# Mutating a minibinder against a Faecalibacterium DUF3846 protein

The target is a DUF3846 domain-containing protein from Faecalibacterium. Its site is a patch of helices and loops that mixes hydrophobic and charged side chains.

Target sequence: MERYVIVIPADEEQKARLVRCDDGDTCKLETLQELVGGCIETAESCLAANWAREDVDSIQLIVNEEGLLQELPFNERATDLYQYRYMSGIVGTAVLMAAREDELIGFAKPVCETICGEWDLALEEAGEECRCQTFSPD

The starting binder, a helical protein of 90 residues: MRAALEEIIEMLRELFGLEGEEAERAFNEFAEALREHGLDPEDEELEEKRIELLIAKGFIPEGIDPERQRAIYEQMKENFVKRLRRALAR

Predicted structure:
Amino acid sequence: MERYVIVIPADEEQKARLVRCDDGDTCKLETLQELVGGCIETAESCLAANWAREDVDSIQLIVNEEGLLQELPFNERATDLYQYRYMSGIVGTAVLMAAREDELIGFAKPVCETICGEWDLALEEAGEECRCQTFSPD
Amino acid sequence: MRAALEEIIEMLRELFGLEGEEAERAFNEFAEALREHGLDPEDEELEEKRIELLIAKGFIPEGIDPERQRAIYEQMKENFVKRLRRALAR
């Protein structure tokens, strides 16, 4: 089964996007580090585990562990998904994943689409892995 | 209006999952300030107690420049007020 993670940029002019897992059910550590721009840490999401539509322990936001120190911009969309959203917030790019046992794993693509739709995350069109689509330099 | 505020305070207590004497004390002081002053973003005592709670919970790292720490807090304050007003309005 192909799995994806949901990448939520802090810049609201950029749409959320699905990134295909590159290490079985999960992403390589260096992939996650590149997505968030540094070493990673997890933050508890407000989504109940059953949003994953499979047996997982929780749903997590993966963020830059030094995001506040690096002065990364506030991420309102990711903060909407954050357990402690009423008292704190998420900065920088966030990556939404599930946690199962001691592993971070991606979601099935329909699960990603459901989450994005229900949480008003405008999703970038699929096709980033396929270069046969029209590339617009404008 | 006090009944709605007490519902919000209880929601926040449940969301934080208070762990330890210091965090409980900080939360209780914040809750008392919220009861006394309401949700007023210009109220200095509420602001002070919110900052103390955020630090006690580890949401604001202590090792950064104080001016930058304050800027991060101001952004969090705007988000906090916005979200609580939505919750109170339902």
């Amino acid at each position: 089964m192909e799995r994806y993670v949901i990448v939520i940029p802090a810049d609201e002019e950029q749409k959320a996007r699905l990134v295909r897992c590159d290490d079985g059910d999960t992403c390589k550590l260096e992939t996650l580090q590149e997505l968030v721009g540094g070493c990673i840490e997890t933050a508890e999401s407000c989504l109940a585990a059953n949003w994953a539509r499979e047996d997982v322990d929780s749903i997590q936001l993966i963020v830059n562990e030094e995001g506040l120190l690096q002065e990364l911009p506030f991420n309102e969309r990711a903060t909407d998904l954050y357990q402690y959203r009423y008292m704190s917030g998420i900065v920088g790019t966030a990556v939404l994943m599930a946690a199962r046992e001691d592993e971070l794993i991606g979601f099935a693509k329909p699960v990603c689409e459901t989450i994005c739709g229900e949480w008003d995350l405008a999703l970038e069109e699929a096709g980033e892995e396929c270069r046969c689509q029209t590339f617009s330099p404008d | 209006m006090r009944a709605a505020l007490e519902e919000i305070i209880e929601m926040l207590r449940e969301l934080f999952g208070l762990e330890g004497e210091e965090a409980e004390r900080a939360f209780n002081e914040f809750a008392e300030a919220l009861r006394e002053h309401g949700l007023d973003p210009e109220d200095e005592e509420l602001e002070e107690k919110r900052i103390e709670l955020l630090i006690a919970k580890g949401f604001i790292p202590e090792g950064i420049d104080p001016e930058r720490q304050r800027a991060i807090y101001e952004q969090m304050k705007e988000n906090f007020v916005k979200r609580l007003r939505r919750a109170l309005a339902r």

At the start, the binder gathers hydrophobic side chains around the target's Tyr84, Tyr86 and Met87. Its fourth helix also reaches target Leu68 and Phe74 and forms salt bridges with Glu76 and Asp80. Every structure, gain and loss described here is computed, not measured. Each mutant is compared with the parent sequence, meaning the best design so far, and mutations are always in the binder.

## 1. Positions 11, 68 and 80

Arginine in place of Met11, leucine in place of Arg68 and glutamine in place of Phe80 are together predicted to be harmful. In the parent, Met11 rests on target Tyr86, Phe80 rests on target Met87, and Arg68 grazes target Glu71. The mutant has no reliable pose. Making two hydrophobic contacts polar is a plausible cause.

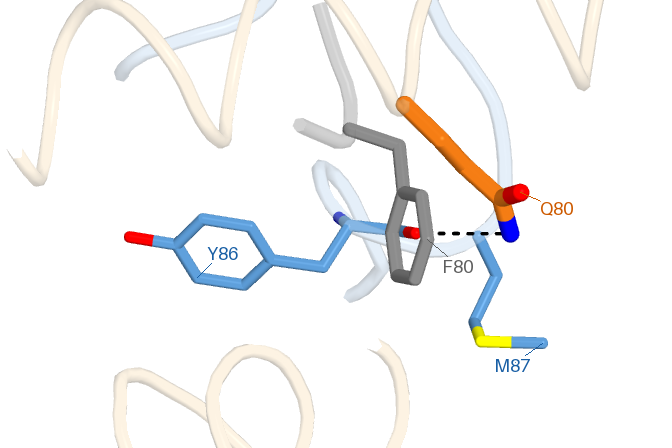
Glutamine (new, orange) in place of Phe80 (old, gray), with target Tyr86 and Met87 in blue. Only one of the repeated predictions is pictured each time, with dashes for its possible hydrogen bonds; only those that persist from model to model count as bonds in the text.

## 2. Position 23

Glutamine in place of Ala23 comes out far ahead in the prediction. The alanine, in helix 2, has no lasting contact, whereas glutamine reaches target Tyr86 and Met87. Tyr86 also changes partners, leaving binder Met11, Leu12 and Leu15 for Glu24 and Phe27, and binder Arg68 gains a hydrogen bond to the backbone of target Leu69. The longer side chain seems to recruit helix 2 into the interface. This mutant becomes the parent sequence.

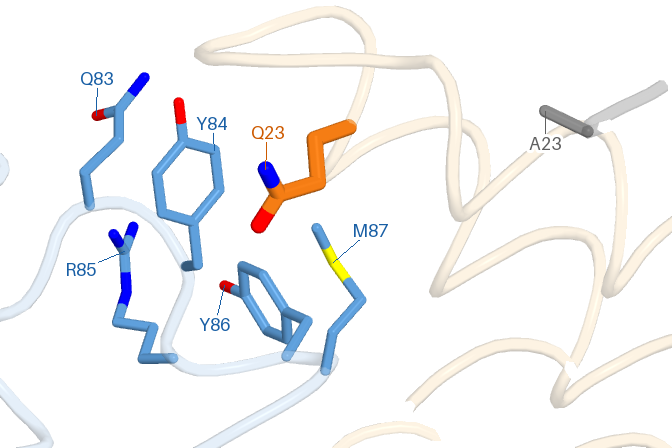
Glutamine in place of Ala23 beside target Tyr86 and Met87, with the old binder overlaid on the new pose.

## 3. Positions 19, 20 and 23

With valine in place of Glu19, histidine in place of Gly20 and tyrosine in place of Gln23, the mutant is far inferior by the score. The parent's loop residue Glu19 lies against target Tyr84 and hydrogen bonds to it, while Gly20 skims target Gln83. Valine's side chain cannot make that bond, and tyrosine may crowd the space glutamine fills, but there is no trustworthy pose to check.

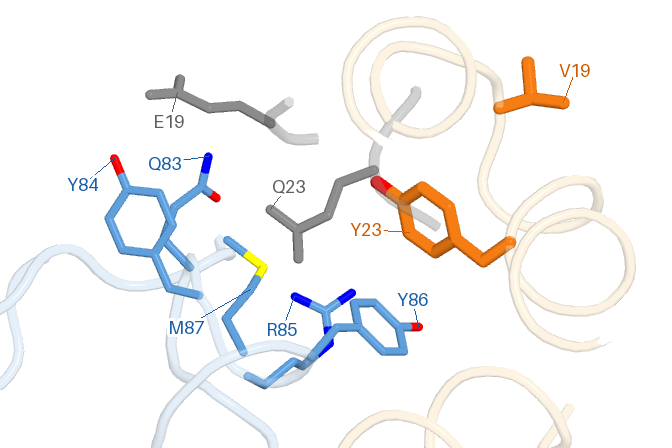
Tyrosine in place of Gln23 and valine in place of Glu19, overlaid on the parent's pose near target Tyr84, Tyr86 and Met87.

## 4. Positions 23, 44 and 64

Glycine in place of Gln23, proline in place of Glu44 and leucine in place of Ile64 fall far behind in the prediction. Position 44 stays off the interface, and position 64 keeps touching target Leu69. Gly23, however, gives up target Tyr86 and Met87, and binder Glu24 and Phe27 lose Tyr86 too. Disengaging helix 2 probably outweighs the contacts gained elsewhere.

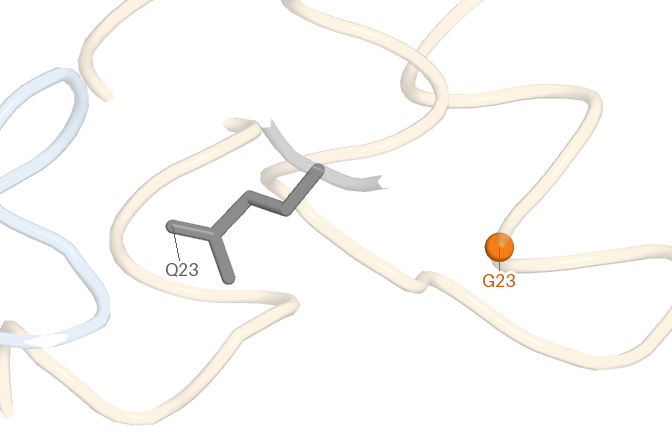
Glycine in place of Gln23, with the old binder overlaid on the new pose and no target residue near enough to draw.

## 5. Positions 18, 54 and 76

This mutant carries phenylalanine in place of Leu18, methionine in place of Leu54 and alanine in place of Met76, and it is inferior by the score. Position 18 only brushes target Met87 either way. Met54 picks up target Ser88, while Ala76 loses it and merely grazes target Phe74. The short alanine may leave a gap under helix 4.

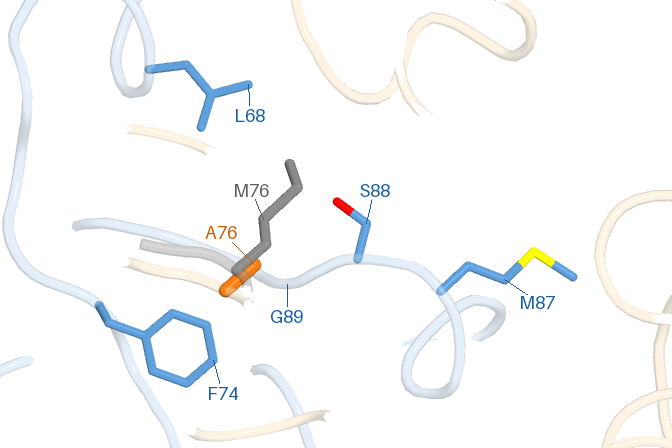
Alanine in place of Met76, with target Leu68, Phe74 and Ser88.

## 6. Positions 27, 76 and 86

Glutamine in place of Phe27, leucine in place of Met76 and asparagine in place of Arg86 are predicted to be very harmful. Leu76 still meets target Ser88, but Gln27 loses target Tyr86 and Asn86 loses the salt bridge to target Glu76. The binder shifts, taking its Gln23 and Glu24 off Tyr86 as well. Either the missing ring or the missing charge could be responsible.

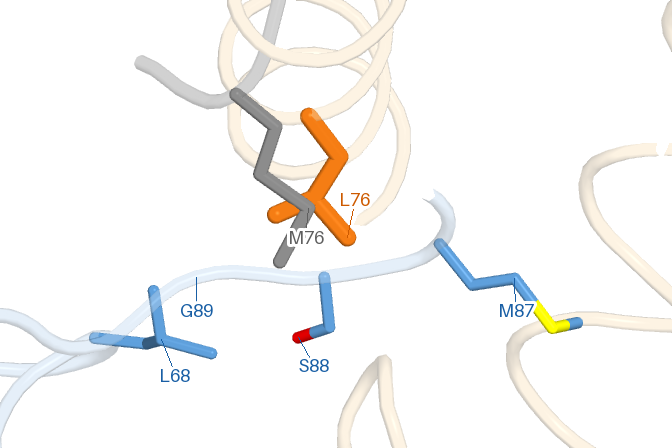
Leucine in place of Met76, with target Leu68, Met87 and Ser88.

## 7. Positions 20, 24 and 72

Glutamine in place of Gly20, tyrosine in place of Glu24 and valine in place of Ile72 leave the design far behind in the prediction. In the parent, Glu24 leans on target Tyr86 and Ile72 on target Leu68. The mutant cannot be placed with confidence. The loop may need glycine's flexibility, though Gly20 is never changed alone.

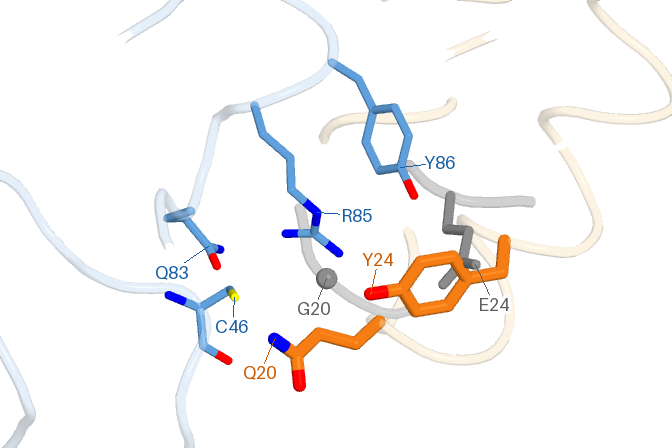
Glutamine in place of Gly20 and tyrosine in place of Glu24, overlaid on the parent's pose near target Gln83, Arg85 and Tyr86.

## 8. Position 82

Histidine in place of Lys82 is inferior by the score. A salt bridge from helix 4 to target Glu76 becomes a hydrogen bond. Histidine is shorter and mostly uncharged at neutral pH, so it is probably a poorer partner for the carboxylate.

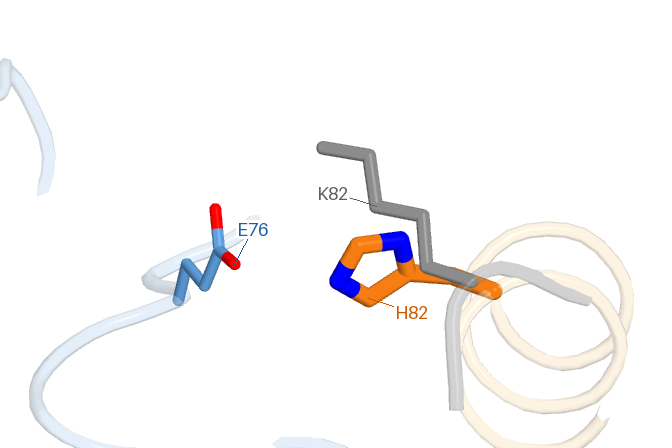
Histidine in place of Lys82, with target Glu76.

## 9. Position 80

Arginine in place of Phe80 is predicted to be strongly harmful. The phenylalanine only grazes target Tyr86, and arginine finds no stable partner. Other contacts go too: binder Arg50 and Asn79 lose hydrogen bonds to the backbone of target Met87 and Arg85, respectively, and binder Met76 leaves target Ser88. The ring likely supports the packing that positions these residues.

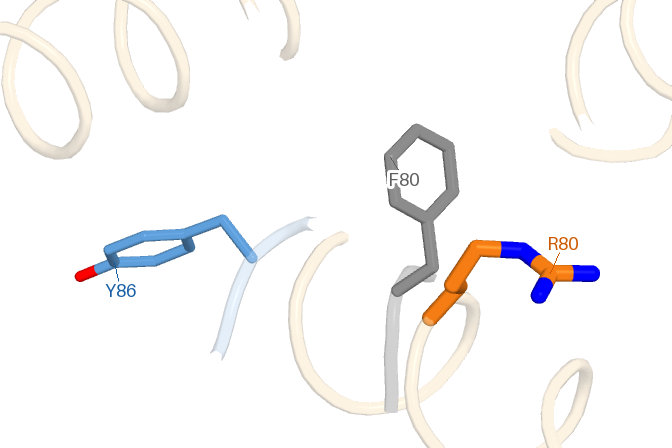
Arginine in place of Phe80, with target Tyr86.

## 10. Positions 23, 27 and 86

Methionine in place of Gln23, tyrosine in place of Phe27 and lysine in place of Arg86 come out far behind in the prediction. Although each roughly preserves size, the binder moves. Neither Met23 nor Tyr27 holds target Tyr86, and Lys86 hardly reaches target Glu76, the arginine's salt bridge partner. The fit around Tyr86 may depend on precise shape and polarity.

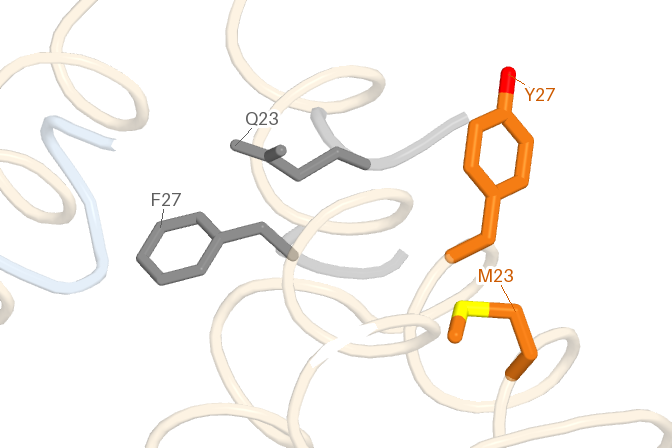
Methionine in place of Gln23 and tyrosine in place of Phe27, with the old binder overlaid on the new pose and no target residue within drawing range.

## 11. Position 83

With serine in place of Arg83, the design is far inferior by the score. The arginine pairs with target Asp80, hydrogen bonds to the backbone of target Arg85 despite their like charges, and lies along Arg85 and Tyr86. No dependable pose remains with serine, presumably because it is too short for these contacts and nothing else replaces them.

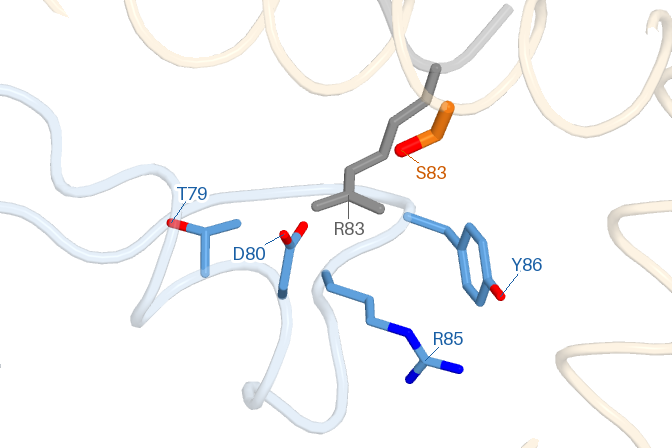
Serine in place of Arg83, with target Asp80, Arg85 and Tyr86.

## 12. Positions 19, 20 and 23

Tyrosine in place of Glu19, threonine in place of Gly20 and tyrosine in place of Gln23 are predicted to be very harmful. The mutations replace side chains that meet target Tyr84, Tyr86 and Met87, and the pose becomes uncertain. Mutant 3 shares both Tyr23 and the loss of Glu19 and Gly20, so these causes cannot be separated.

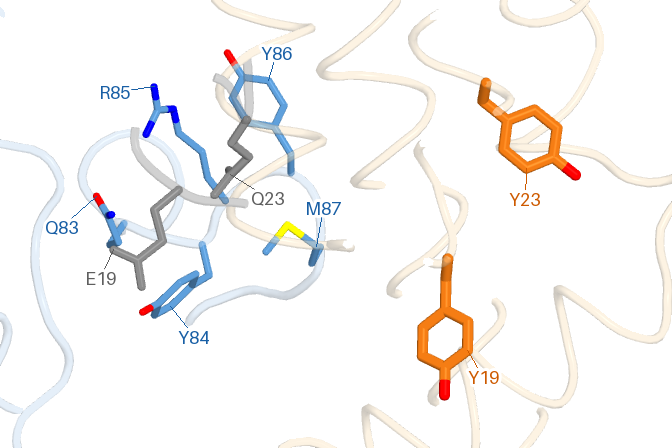
Tyrosines in place of Gln23 and Glu19, overlaid on the parent's pose near target Tyr84, Tyr86 and Met87.

## 13. Position 27

Valine in place of Phe27 comes out behind in the prediction. Valine still touches target Tyr86, but binder Gln23 no longer does. The larger aromatic side chain may hold Tyr86 where both helix 2 residues can reach it.

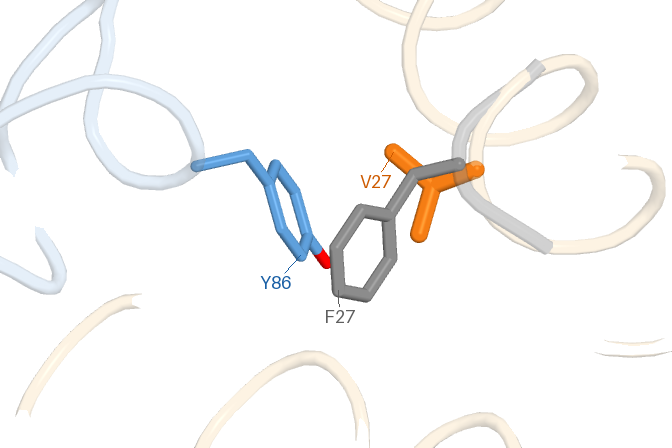
Valine in place of Phe27, with target Tyr86.

## 14. Position 72

Leucine in place of Ile72 is inferior by the score. Both isomers sit against target Leu68 from helix 4, so the contacts do not explain the difference.

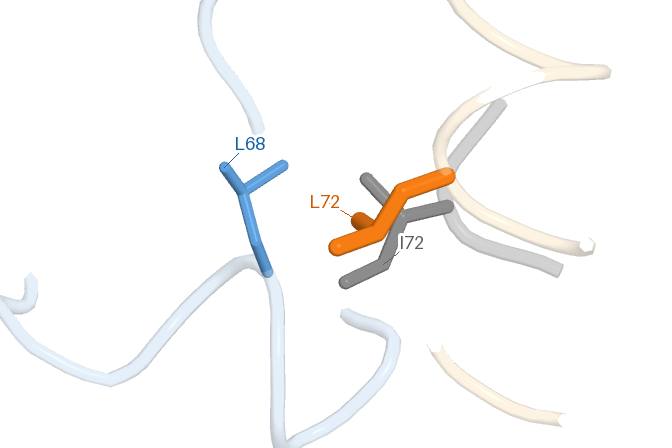
Leucine in place of Ile72, with target Leu68.

## 15. Positions 76, 79 and 83

Glutamine in place of Met76, tyrosine in place of Asn79 and glutamate in place of Arg83 are together predicted to be helpful. Where methionine simply touches target Ser88, Gln76 hydrogen bonds to Ser88 and the Gly89 backbone and also reaches Phe74. Tyr79 keeps asparagine's contact with target Phe74, spreads over Glu76, Thr79 and Arg85, and trades a hydrogen bond to the Arg85 backbone for one to Asp80.

Glu83 stays on target Tyr86 but faces target Asp80 with a like charge, and binder Arg86 loses its salt bridge. Tyr79 may compensate by taking over Asp80 from Arg83, though no mutation is isolated here. All three join Gln23 in the parent sequence.

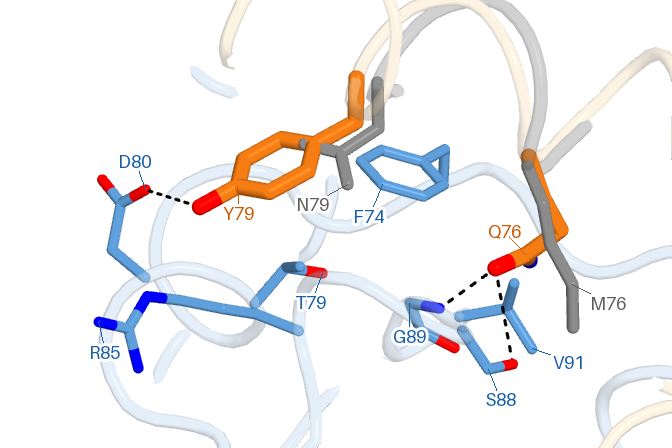
Tyrosine in place of Asn79 and glutamine in place of Met76, with target Phe74, Asp80, Ser88 and Gly89.

## 16. Positions 5, 63 and 80

Arginine in place of Leu5, glutamine in place of Gly63 and arginine in place of Phe80 make the design far inferior by the score. Of the original residues, only Phe80 even brushes the target, at Tyr86, yet the mutant has no convincing pose. As in mutant 9, a charge replacing a hydrophobic residue may disturb the binder's own packing.

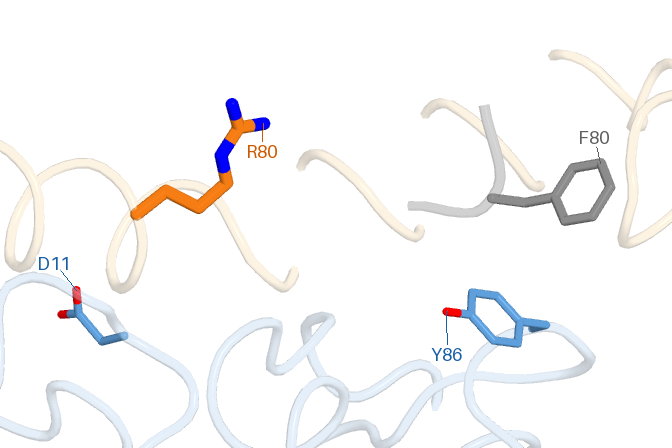
Arginine in place of Phe80, overlaid on the parent's pose near target Asp11 and Tyr86.

## 17. Position 50

Phenylalanine in place of Arg50 lands far behind in the prediction. From helix 3, the arginine hydrogen bonds to the backbone of target Tyr86. Phenylalanine cannot, and settles on target Met87 instead. The pose changes, with binder Leu15 and Phe16 losing Met87 and binder Glu19 losing its bond to target Tyr84. The arginine's bond may help set the binder's orientation.

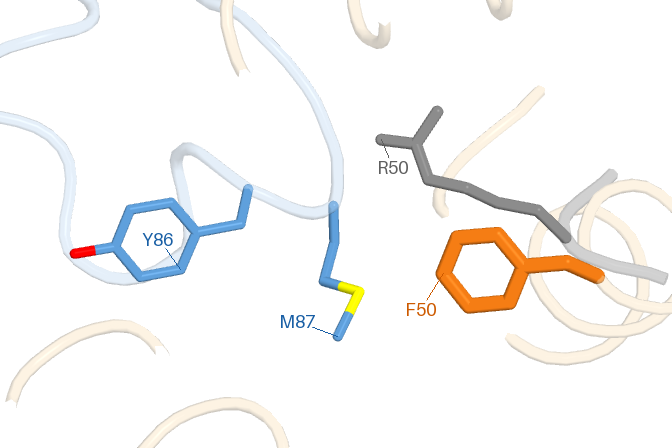
Phenylalanine in place of Arg50, with target Tyr86 and Met87.

## 18. Positions 71, 79 and 83

Glutamate in place of Ala71, asparagine in place of Tyr79 and leucine in place of Glu83 are predicted to be severely harmful. Position 71, previously out of contact, brings a negative charge near the target's own Glu71. Asn79 retains only target Phe74, while Leu83 stays on target Tyr86. Binder Pro61 and Ile64 also leave target Leu69. Repulsion and the loss of tyrosine's broad contact could both contribute.

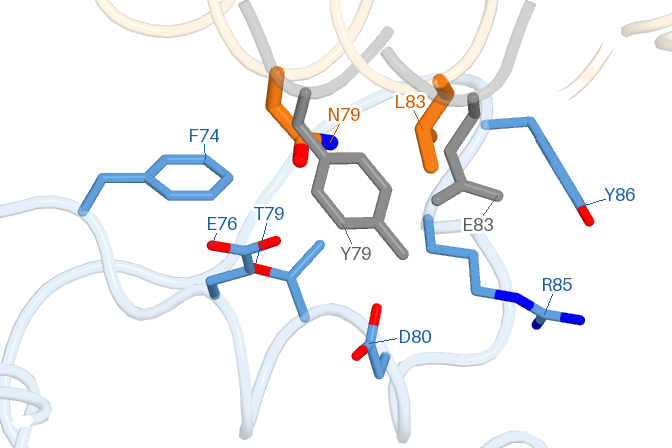
Asparagine in place of Tyr79 and leucine in place of Glu83, with target Phe74, Asp80 and Tyr86.

## What this target wants from a binder

The best design is mutant 15, which carries Gln23, Gln76, Tyr79 and Glu83 and is far superior to the start by the score.

Its sequence: MRAALEEIIEMLRELFGLEGEEQERAFNEFAEALREHGLDPEDEELEEKRIELLIAKGFIPEGIDPERQRAIYEQQKEYFVKELRRALAR

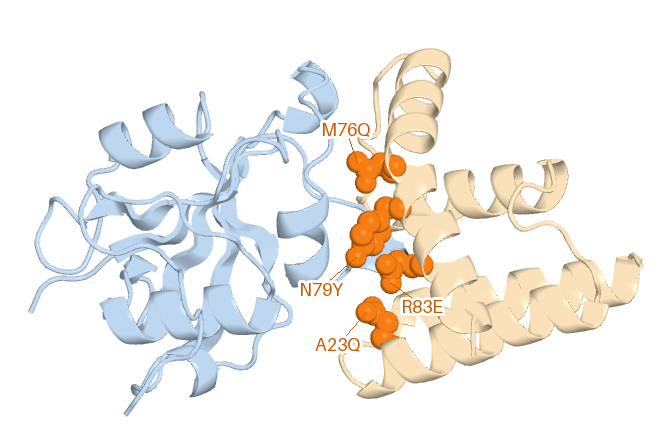
The final complex, with the target pale blue, the binder pale orange and side chains that differ from the start as orange spheres.

The predictions favor a binder that surrounds target Tyr86 and Met87. Glutamine at binder position 23 is the one gain traced to a single mutation. It works alongside an aromatic ring at 27, hydrophobic residues at 15, 16, 54 and 59, and an arginine at 50 that bonds to the target's backbone.

Along helix 4, they favor isoleucine at 72 against target Leu68, lysine at 82 against target Glu76, and the combination of Gln76, Tyr79 and Glu83. Every parent sequence offers target Asp80 a polar partner, either Arg83 or Tyr79.

The predictions argue against arginine at binder position 80, shrinking position 83 without compensation, and exchanging Arg50 for a hydrophobic ring. Mutants that alter the binder's Glu19 and Gly20 loop also fare badly, although always with other mutations present.